# Refining a minibinder against the SAD domain of a threonyl/alanyl-tRNA synthetase

The binder covers a surface made of an exposed strand edge, a largely hydrophobic helix-and-loop segment, and a helix with a short strand beside it. This surface belongs to the threonyl/alanyl-tRNA synthetase SAD domain from Bacillaceae, and the binder is a 91-residue miniprotein.

Target sequence: MQYHTLLHVISGYLYEHYNALATSSQIEKEHARLELSFSPEIMEEIPFDQLEQSIKKILAQPHNVYTKTISRAEAELKKAGVIKTVIHLLPASLNEIRIVQINDIDEQTCGGTHVNNTNEIKDFSIMKIQQKGPAKKRIKIQLLD

Starting binder: GRIRIDLDGLSREQLEEFFENIYDYIAKQKGRRLSDAEKRRKARRATDVYTARRRDNGQRAFLEAMLLVGEDDPDMRDFAREMLRELRADQ

Modelled complex:
């Protein structure tokens, strides 16, 4: 449970702030690993040395998530967080688009994750961050007791 | 606050149509044509990859699945990267 939640928060943060996409994850007995793909331009801008503290700050705040349904036209007008090309390609039979909405603070810090209660994660460490290709990184994490 | 597309309510038939639309879009952008059979085959594979994931449905989960499809489908990889650039431009 806690490793799944932690991986979601980390991947959500990197997605939200840097458009990183998780490509795989693995949970072992005493650690977990998360691999992400980045654009090469953005990867140099990411302050990986500050990542652990940024995630700990997110985990210290309560989070609320809800969903609602809006028209296709309204979804196309949204300013951020929406891929307009994808909305255009959705089946023609869909007149309404289901969306996930989070308050401004949660969205910026949590990356749009659907975790109901992040307070269950007590503490963790990022053990290392490895380059696994020109645009891919692997992050190894461990929960602390 | 920020808003994200949630694809949770789509049936399998709707997902297959969605991915067929994506492959039509890719072919149009590249000046190519896919046969109907090839398009359906690729769309079914993309649908299988997306639905097999255990993550929340949504545009993040969609993009992650498309990068996975793109490991051996360069057209889908290029599409997923284009969508990432679109998200960056909206910031």
């Amino acid at each position: 449970m806690q490793y799944h939640t932690l991986l979601h928060v980390i991947s959500g943060y990197l997605y939200e702030h840097y458009n990183a996409l998780a490509t795989s994850s693995q949970i072992e007995k005493e650690h977990a690993r998360l691999e992400l793909s980045f654009s090469p331009e953005i990867m140099e801008e990411i302050p990986f040395d500050q990542l652990e503290q940024s995630i700990k700050k997110i985990l210290a705040q309560p989070h609320n998530v809800y969903t609602k349904t809006i028209s296709r036209a309204e979804a196309e007008l949204k300013k951020a967080g929406v891929i307009k090309t994808v909305i255009h390609l959705l089946p023609a039979s869909l007149n309404e688009i289901r969306i996930v909405q989070i308050n401004d603070i949660d969205e910026q810090t949590c990356g749009g994750t659907h975790v109901n209660n992040t307070n269950e994660i007590k503490d963790f460490s990022i053990m290392k961050i490895q380059q696994k290709g020109p645009a891919k990184k692997r992050i190894k994490i461990q929960l602390l007791d | 606050g920020r808003i994200r597309i949630d694809l949770d309510g789509l049936s399998r038939e709707q997902l297959e149509e969605f991915f067929e639309n994506i492959y039509d879009y890719i072919a149009k952008q590249k000046g190519r044509r896919l046969s109907d059979a090839e398009k359906r085959r690729k769309a079914r594979r993309a649908t299988d990859v997306y639905t097999a994931r255990r993550r929340d449905n949504g545009q993040r989960a969609f993009l992650e699945a498309m990068l996975l499809v793109g490991e051996d489908d360069p057209d889908m990889r290029d599409f997923a990267r284009e969508m990432l650039r679109e998200l960056r431009a909206d910031q």

All structures and binding outcomes here are computed, not measured. Each design mutates the binder and is compared with the parent, the best sequence up to that point.

## Design 1: p.Glu86His

In the p.Glu86His variant, the predicted interaction with the target weakens. Glu86, in the binder's fourth helix, hydrogen-bonds to target Thr85 and to the backbone of Lys84 and Thr85. Histidine may replace that carboxylate poorly, but the new complex is too uncertain to inspect. The parent stays.

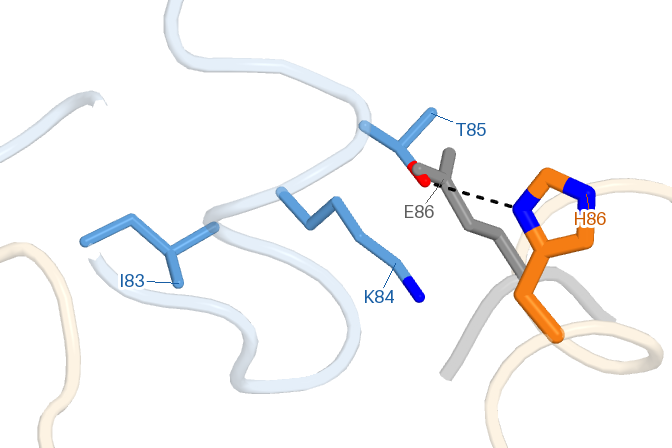
Close-up of p.Glu86His with target Ile83, Lys84 and Thr85, showing the old side chain in gray, the new in orange and target residues in blue. The close-ups each come from a single predicted structure, whose polar contacts are dashed; the text counts only contacts that most of the models share.

## Design 2: p.Asp56Tyr/p.Leu87Arg/p.Asp90Asn

Predicted binding for p.Asp56Tyr/p.Leu87Arg/p.Asp90Asn seems stronger than the parent's. Leu87 only rested against target Tyr15, Asn19 and Ile83. Arg87 still lies along Tyr15 and Ile83, but adds a salt bridge to Glu16 and hydrogen bonds to Tyr15 and Asn19, suiting a site that is both greasy and polar. Binder Asn90 bonds to the target's Val82 backbone, and loop position 56 trades target His114 for His8. No mutation can be credited alone; together they form the new parent.

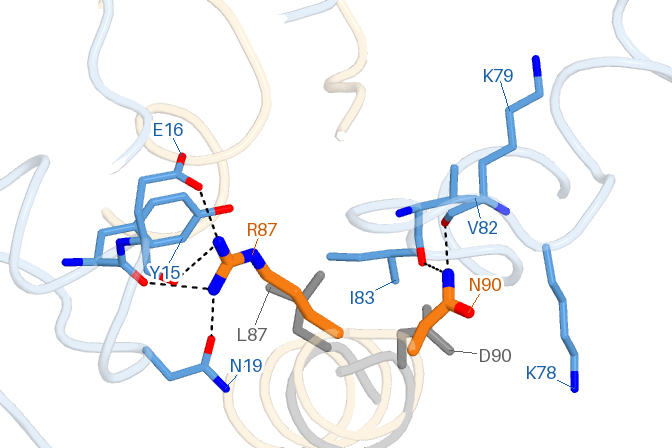
The p.Leu87Arg and p.Asp90Asn sites with target Tyr15, Glu16, Asn19, Val82 and Ile83.

## Design 3: p.Gln59Glu/p.Arg87Leu/p.Asn90Asp

The mutations are p.Gln59Glu/p.Arg87Leu/p.Asn90Asp, and the computed outcome is a decline in binding. Restoring Leu87 removes the arginine's polar network, while Asp90 exchanges its backbone bond for a salt bridge to target Lys84. In binder helix 3, Glu59 still bonds to target Tyr15 but shifts from Ile83 toward Val82. The parent is kept.

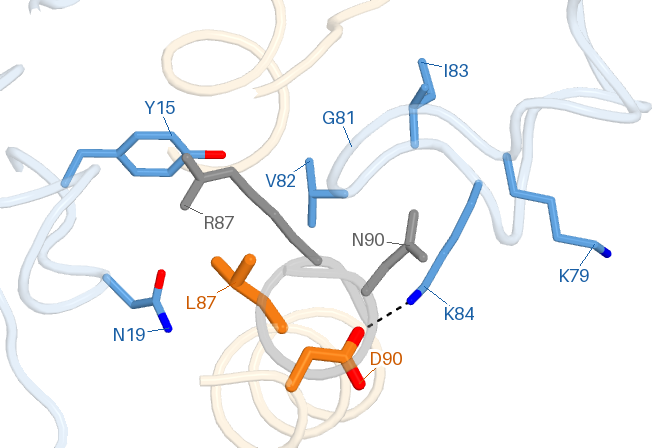
The p.Arg87Leu and p.Asn90Asp sites with target Tyr15, Asn19, Val82 and Lys84.

## Design 4: p.Arg2Glu/p.Ile22Tyr/p.Glu86Leu

For p.Arg2Glu/p.Ile22Tyr/p.Glu86Leu, modelled binding deteriorates sharply. No reliable placement emerges, so only the old contacts offer clues. Glu2 reverses a charge that paired with target Glu16 and Glu107, Tyr22 adds bulk where isoleucine met target Leu89, and Leu86 lacks glutamate's hydrogen-bonding group. None is retained.

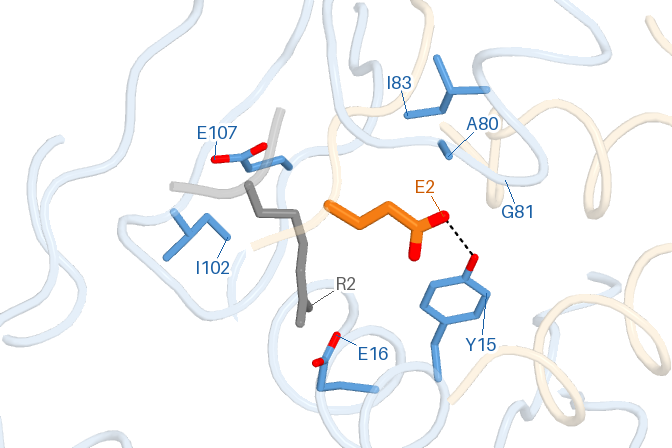
The p.Arg2Glu site with target Glu16, Ile102 and Glu107.

## Design 5: p.Gly9Pro

In simulations of the complex, p.Gly9Pro is predicted to bind more favorably than the parent. Gly9, in the binder's N-terminal loop, has no lasting contact, whereas proline sits against target Arg98. Its ring may also stiffen the loop just beyond the stretch that pairs with the target's strand. Elsewhere, binder Arg53 gains a bond to the target's Ala22 backbone. This becomes the parent.

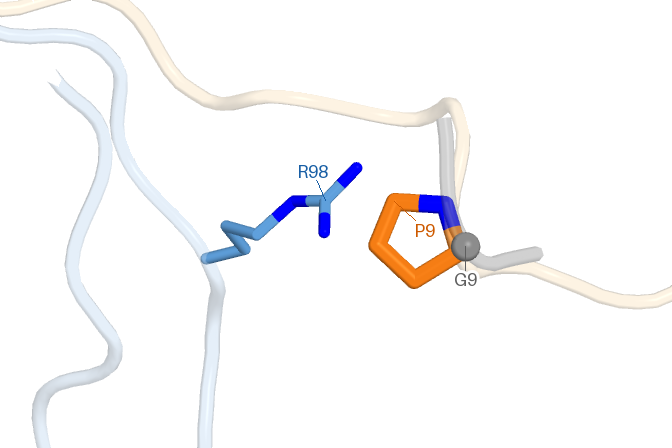
The p.Gly9Pro site with target Arg98.

## Design 6: p.Gly1Gln/p.Glu64Met/p.Arg88Ser

With p.Gly1Gln/p.Glu64Met/p.Arg88Ser, the predicted interaction is greatly weakened. Glu64, in binder helix 3, touches target Leu21 and Ala22 and bonds to the Ala22 backbone; methionine keeps only Leu21. Ser88 loses the arginine's reach to target Ile42, and Gln1, like glycine, merely grazes the surface. The parent stands.

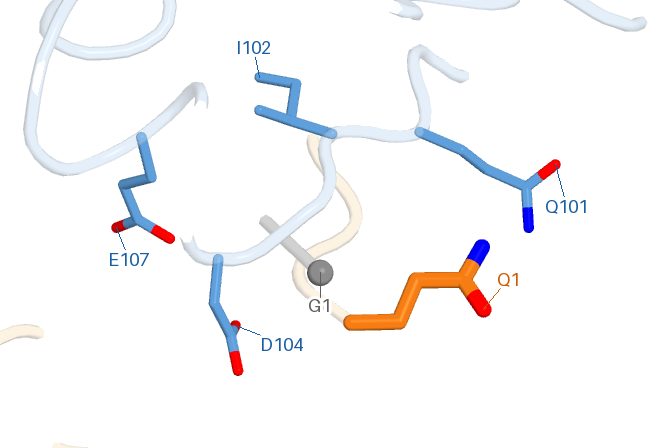
The p.Gly1Gln site with target Gln101, Ile102 and Asp104.

## Design 7: p.Glu17Asp/p.Arg60His/p.Arg87His

Expected binding for p.Glu17Asp/p.Arg60His/p.Arg87His is far below the parent's. Each mutation shortens a contacting side chain: Glu17 meets target Pro91, Arg60 meets Ser11 and Tyr15, and Arg87 pairs with Glu16. Lost reach and charge are plausible causes, but the predicted arrangement is too doubtful to tell. The set is dropped.

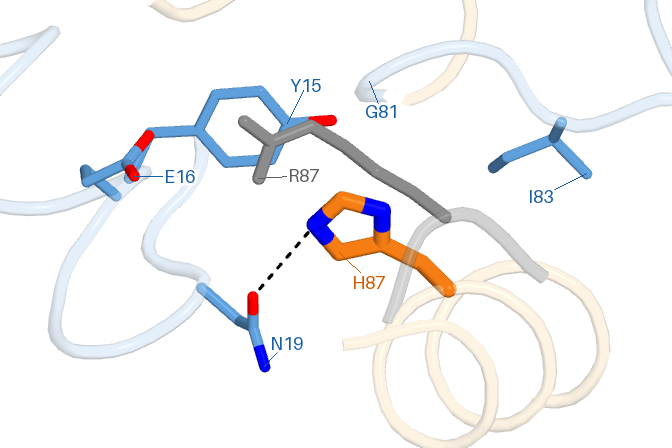
The p.Arg87His site with target Tyr15, Glu16 and Asn19.

## Design 8: p.Gly1Phe/p.Arg2Asn/p.Arg87Lys

Introducing p.Gly1Phe/p.Arg2Asn/p.Arg87Lys brings a decline in predicted binding. The binder shifts, with Phe1 settling against target Tyr13, Ile58 and Ile102, and Asn2 losing the salt bridge to Glu16. Lys87 still touches target Tyr15 and Ile83 but makes none of arginine's polar bonds, suggesting that charge alone cannot replace the branched guanidinium group. The parent remains.

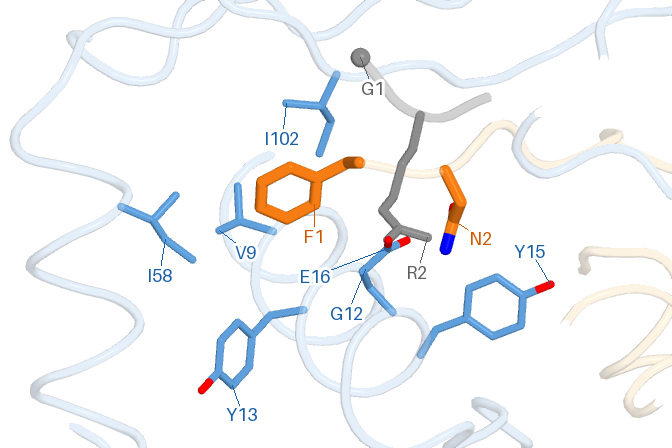
The p.Arg2Asn and p.Gly1Phe sites with target Tyr13, Tyr15, Glu16 and Ile102, the old binder overlaid on the new pose.

## Design 9: p.Ile5Arg/p.Gln59Asn/p.Leu67Met

For p.Ile5Arg/p.Gln59Asn/p.Leu67Met, computed binding deteriorates severely. Ile5 nestles against target Ile87 and Ile97, a hydrophobic patch ill suited to a charge, and Arg5 finds no stable partner. The binder moves, taking Asn59 from target Ile83 to Val100 and Thr109, while Met67 only brushes the Leu21 that leucine covered. All are discarded.

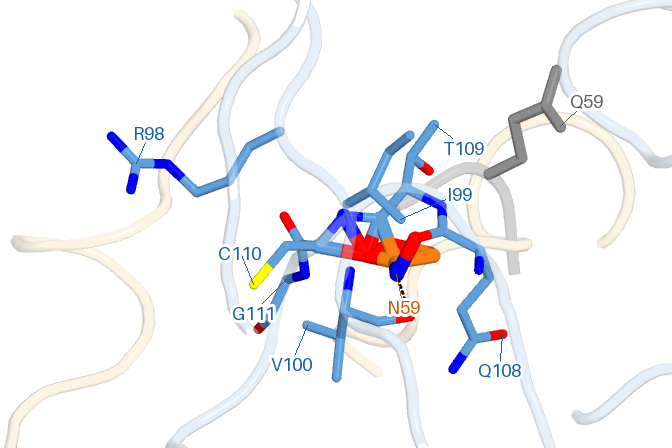
The p.Gln59Asn site with target Ile99, Val100, Gln108 and Thr109.

## Design 10: p.Arg2Pro/p.Arg55His/p.Leu67Trp

In the modelled complex, p.Arg2Pro/p.Arg55His/p.Leu67Trp is expected to bind more favorably than the parent. Trp67, in binder helix 3, keeps target Leu21 and extends to Ser37, adding a hydrogen bond; binder Leu68 now meets target Thr23. Position 55 makes no consistent contact before or after. Pro2 gives up the salt bridge to target Glu16, so that pairing appears dispensable here. All three pass into the new parent.

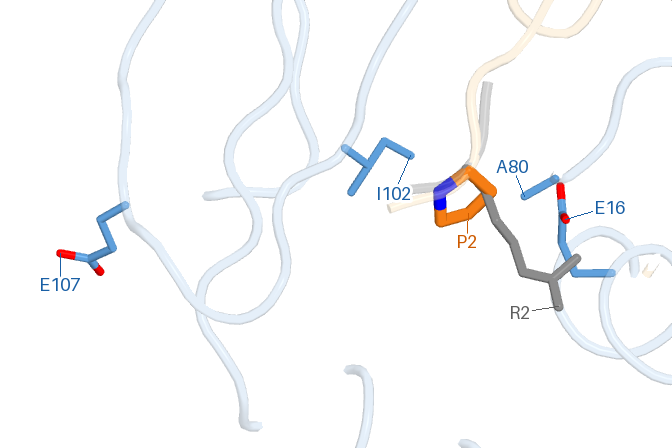
The p.Arg2Pro site with target Glu16, Ala80, Ile102 and Glu107.

## Design 11: p.Ile3Leu/p.Gln59Glu/p.Glu86His

In the p.Ile3Leu/p.Gln59Glu/p.Glu86His variant, the predicted interaction is weakened. Leu3 keeps isoleucine's contacts except target Val82. Glu59 loses backbone bonds to target Gly81 and Ile83. His86 bonds to the target's Thr85 side chain but not the adjacent backbone, consistent with glutamate fitting this site better. The parent is unchanged.

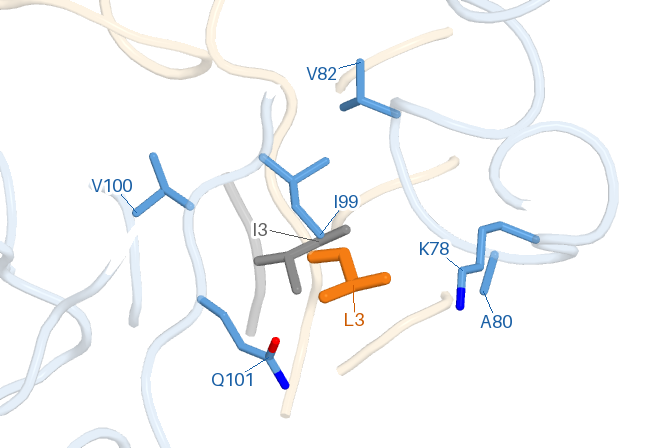
The p.Ile3Leu site with target Lys78, Val82, Ile99 and Gln101.

## Design 12: p.Gln59Glu

Predicted binding for p.Gln59Glu alone seems lower than the parent's. Glutamate keeps its hold on target Ile83 but loses the bonds to Tyr15 and the Gly81 backbone. The two side chains are similar in size, so the likely difference is that an amide can donate hydrogen bonds to backbone carbonyls and a carboxylate cannot. Gln59 stays.

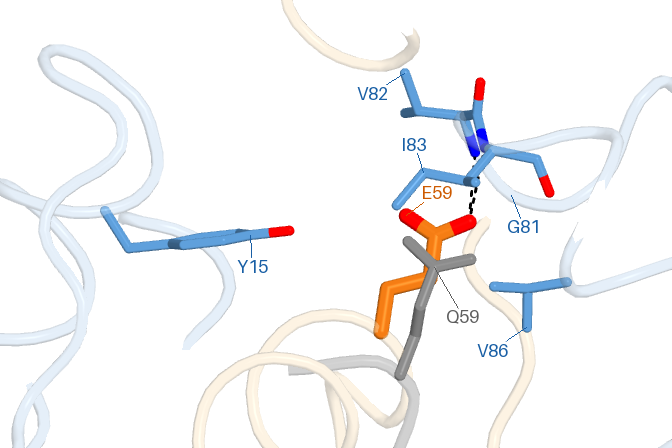
The p.Gln59Glu site with target Tyr15, Gly81 and Ile83.

## Design 13: p.Asp8Ala

The mutation is p.Asp8Ala, and the computed outcome is essentially no change in binding. Asp8, in the N-terminal loop, only skims target Arg98, and alanine makes no regular contact. This nearby acid apparently contributes little. With nothing gained, the parent is retained.

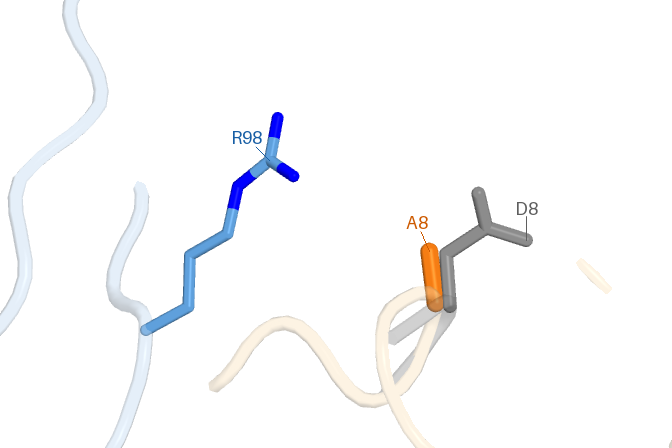
The p.Asp8Ala site with target Arg98.

## Design 14: p.Trp67His

For p.Trp67His, modelled binding deteriorates. Histidine touches target Leu21 and Ser37 and keeps the hydrogen bond, so its partners do not explain the result. Tryptophan's larger ring may bury more surface. Elsewhere, binder Leu63 leaves target Leu21, and binder Arg88 loses its salt bridge to target Glu45. Trp67 is kept.

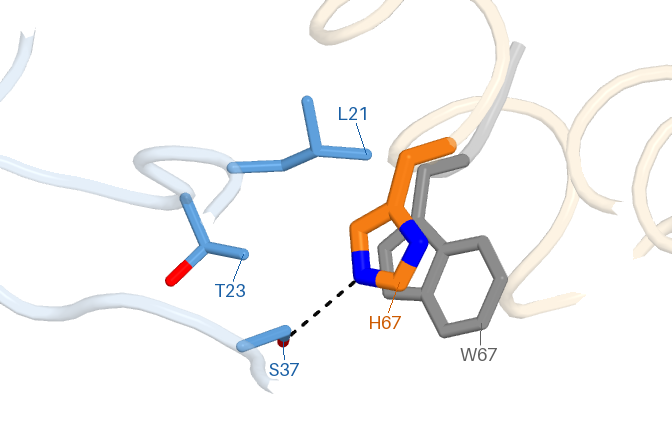
The p.Trp67His site with target Leu21, Thr23 and Ser37.

## Design 15: p.Leu7Phe/p.Leu10Thr/p.Arg60Val

In simulations, p.Leu7Phe/p.Leu10Thr/p.Arg60Val is predicted to bind much less favorably than the parent. Phe7 reaches target Leu90 and Leu94, but Thr10 loses Leu94, and Val60 loses arginine's contacts with His8 and Tyr15. The binder also shifts, making individual effects hard to separate. The parent stays.

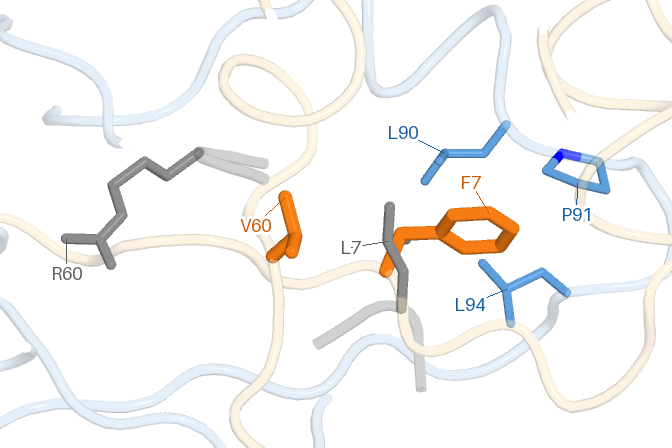
The p.Arg60Val and p.Leu7Phe sites with target Leu90, Pro91 and Leu94, the old binder overlaid on the new pose.

## Design 16: p.Glu64Asp

With p.Glu64Asp, the predicted interaction is drastically weakened. Aspartate keeps the charge but is one methylene shorter, losing target Leu21 and the Ala22 backbone bond. Binder Leu68, Leu84 and Arg88 also lose contacts. Considered alongside Met64, this suggests the position needs both length and a hydrogen-bonding tip. Glu64 remains.

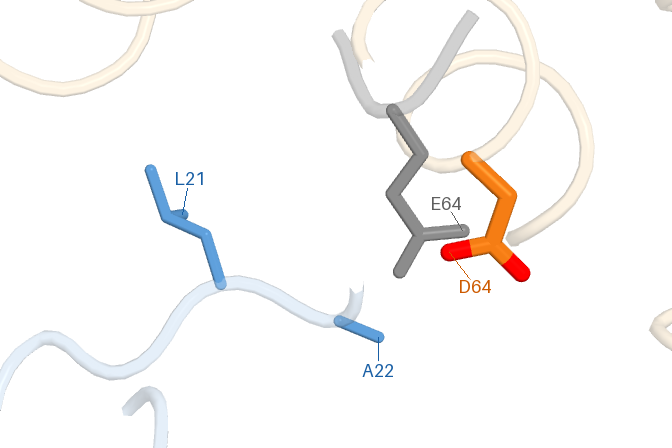
The p.Glu64Asp site with target Leu21 and Ala22.

## What this target wants

Design 10 is the best overall, with a confidently modelled interface and predicted binding far better than the start. It carries p.Arg2Pro/p.Gly9Pro/p.Arg55His/p.Asp56Tyr/p.Leu67Trp/p.Leu87Arg/p.Asp90Asn.

Final binder: GPIRIDLDPLSREQLEEFFENIYDYIAKQKGRRLSDAEKRRKARRATDVYTARRHYNGQRAFLEAMWLVGEDDPDMRDFAREMLRERRANQ

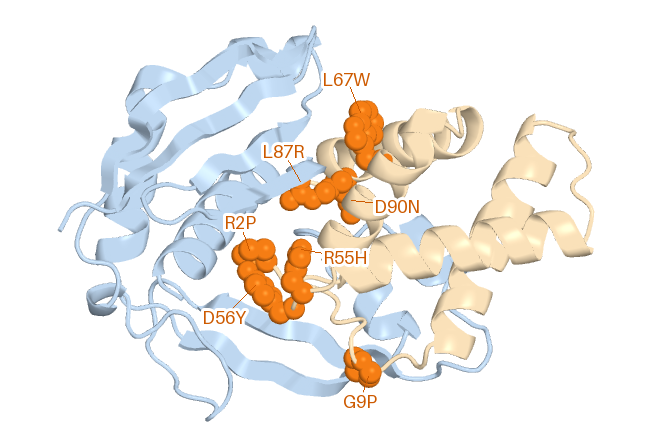
The final complex, with the target pale blue, the binder pale orange and side chains that differ from the start as orange spheres.

The predictions favor an N-terminal stretch that pairs with the target backbone at Arg98 and Val100, flanked by hydrophobic binder Ile3 and Ile5 and followed by Pro9. Binder Phe18, Ile22, Tyr25 and Phe79 cover target Leu89, although their individual contributions are untested.

The clearest predicted preferences lie in binder helices 3 and 4: an amide at Gln59, a large aromatic at Trp67, and full-length glutamates at 64 and 86 that reach the target backbone. Arginines at 60 and 87, around target Tyr15, also appear favored, though they are only changed alongside other positions.

The models argue against shortening these side chains, making position 59 acidic or, more tentatively, putting a charge at position 5. Here, even a conservative substitution can be costly when it leaves a backbone hydrogen bond out of reach.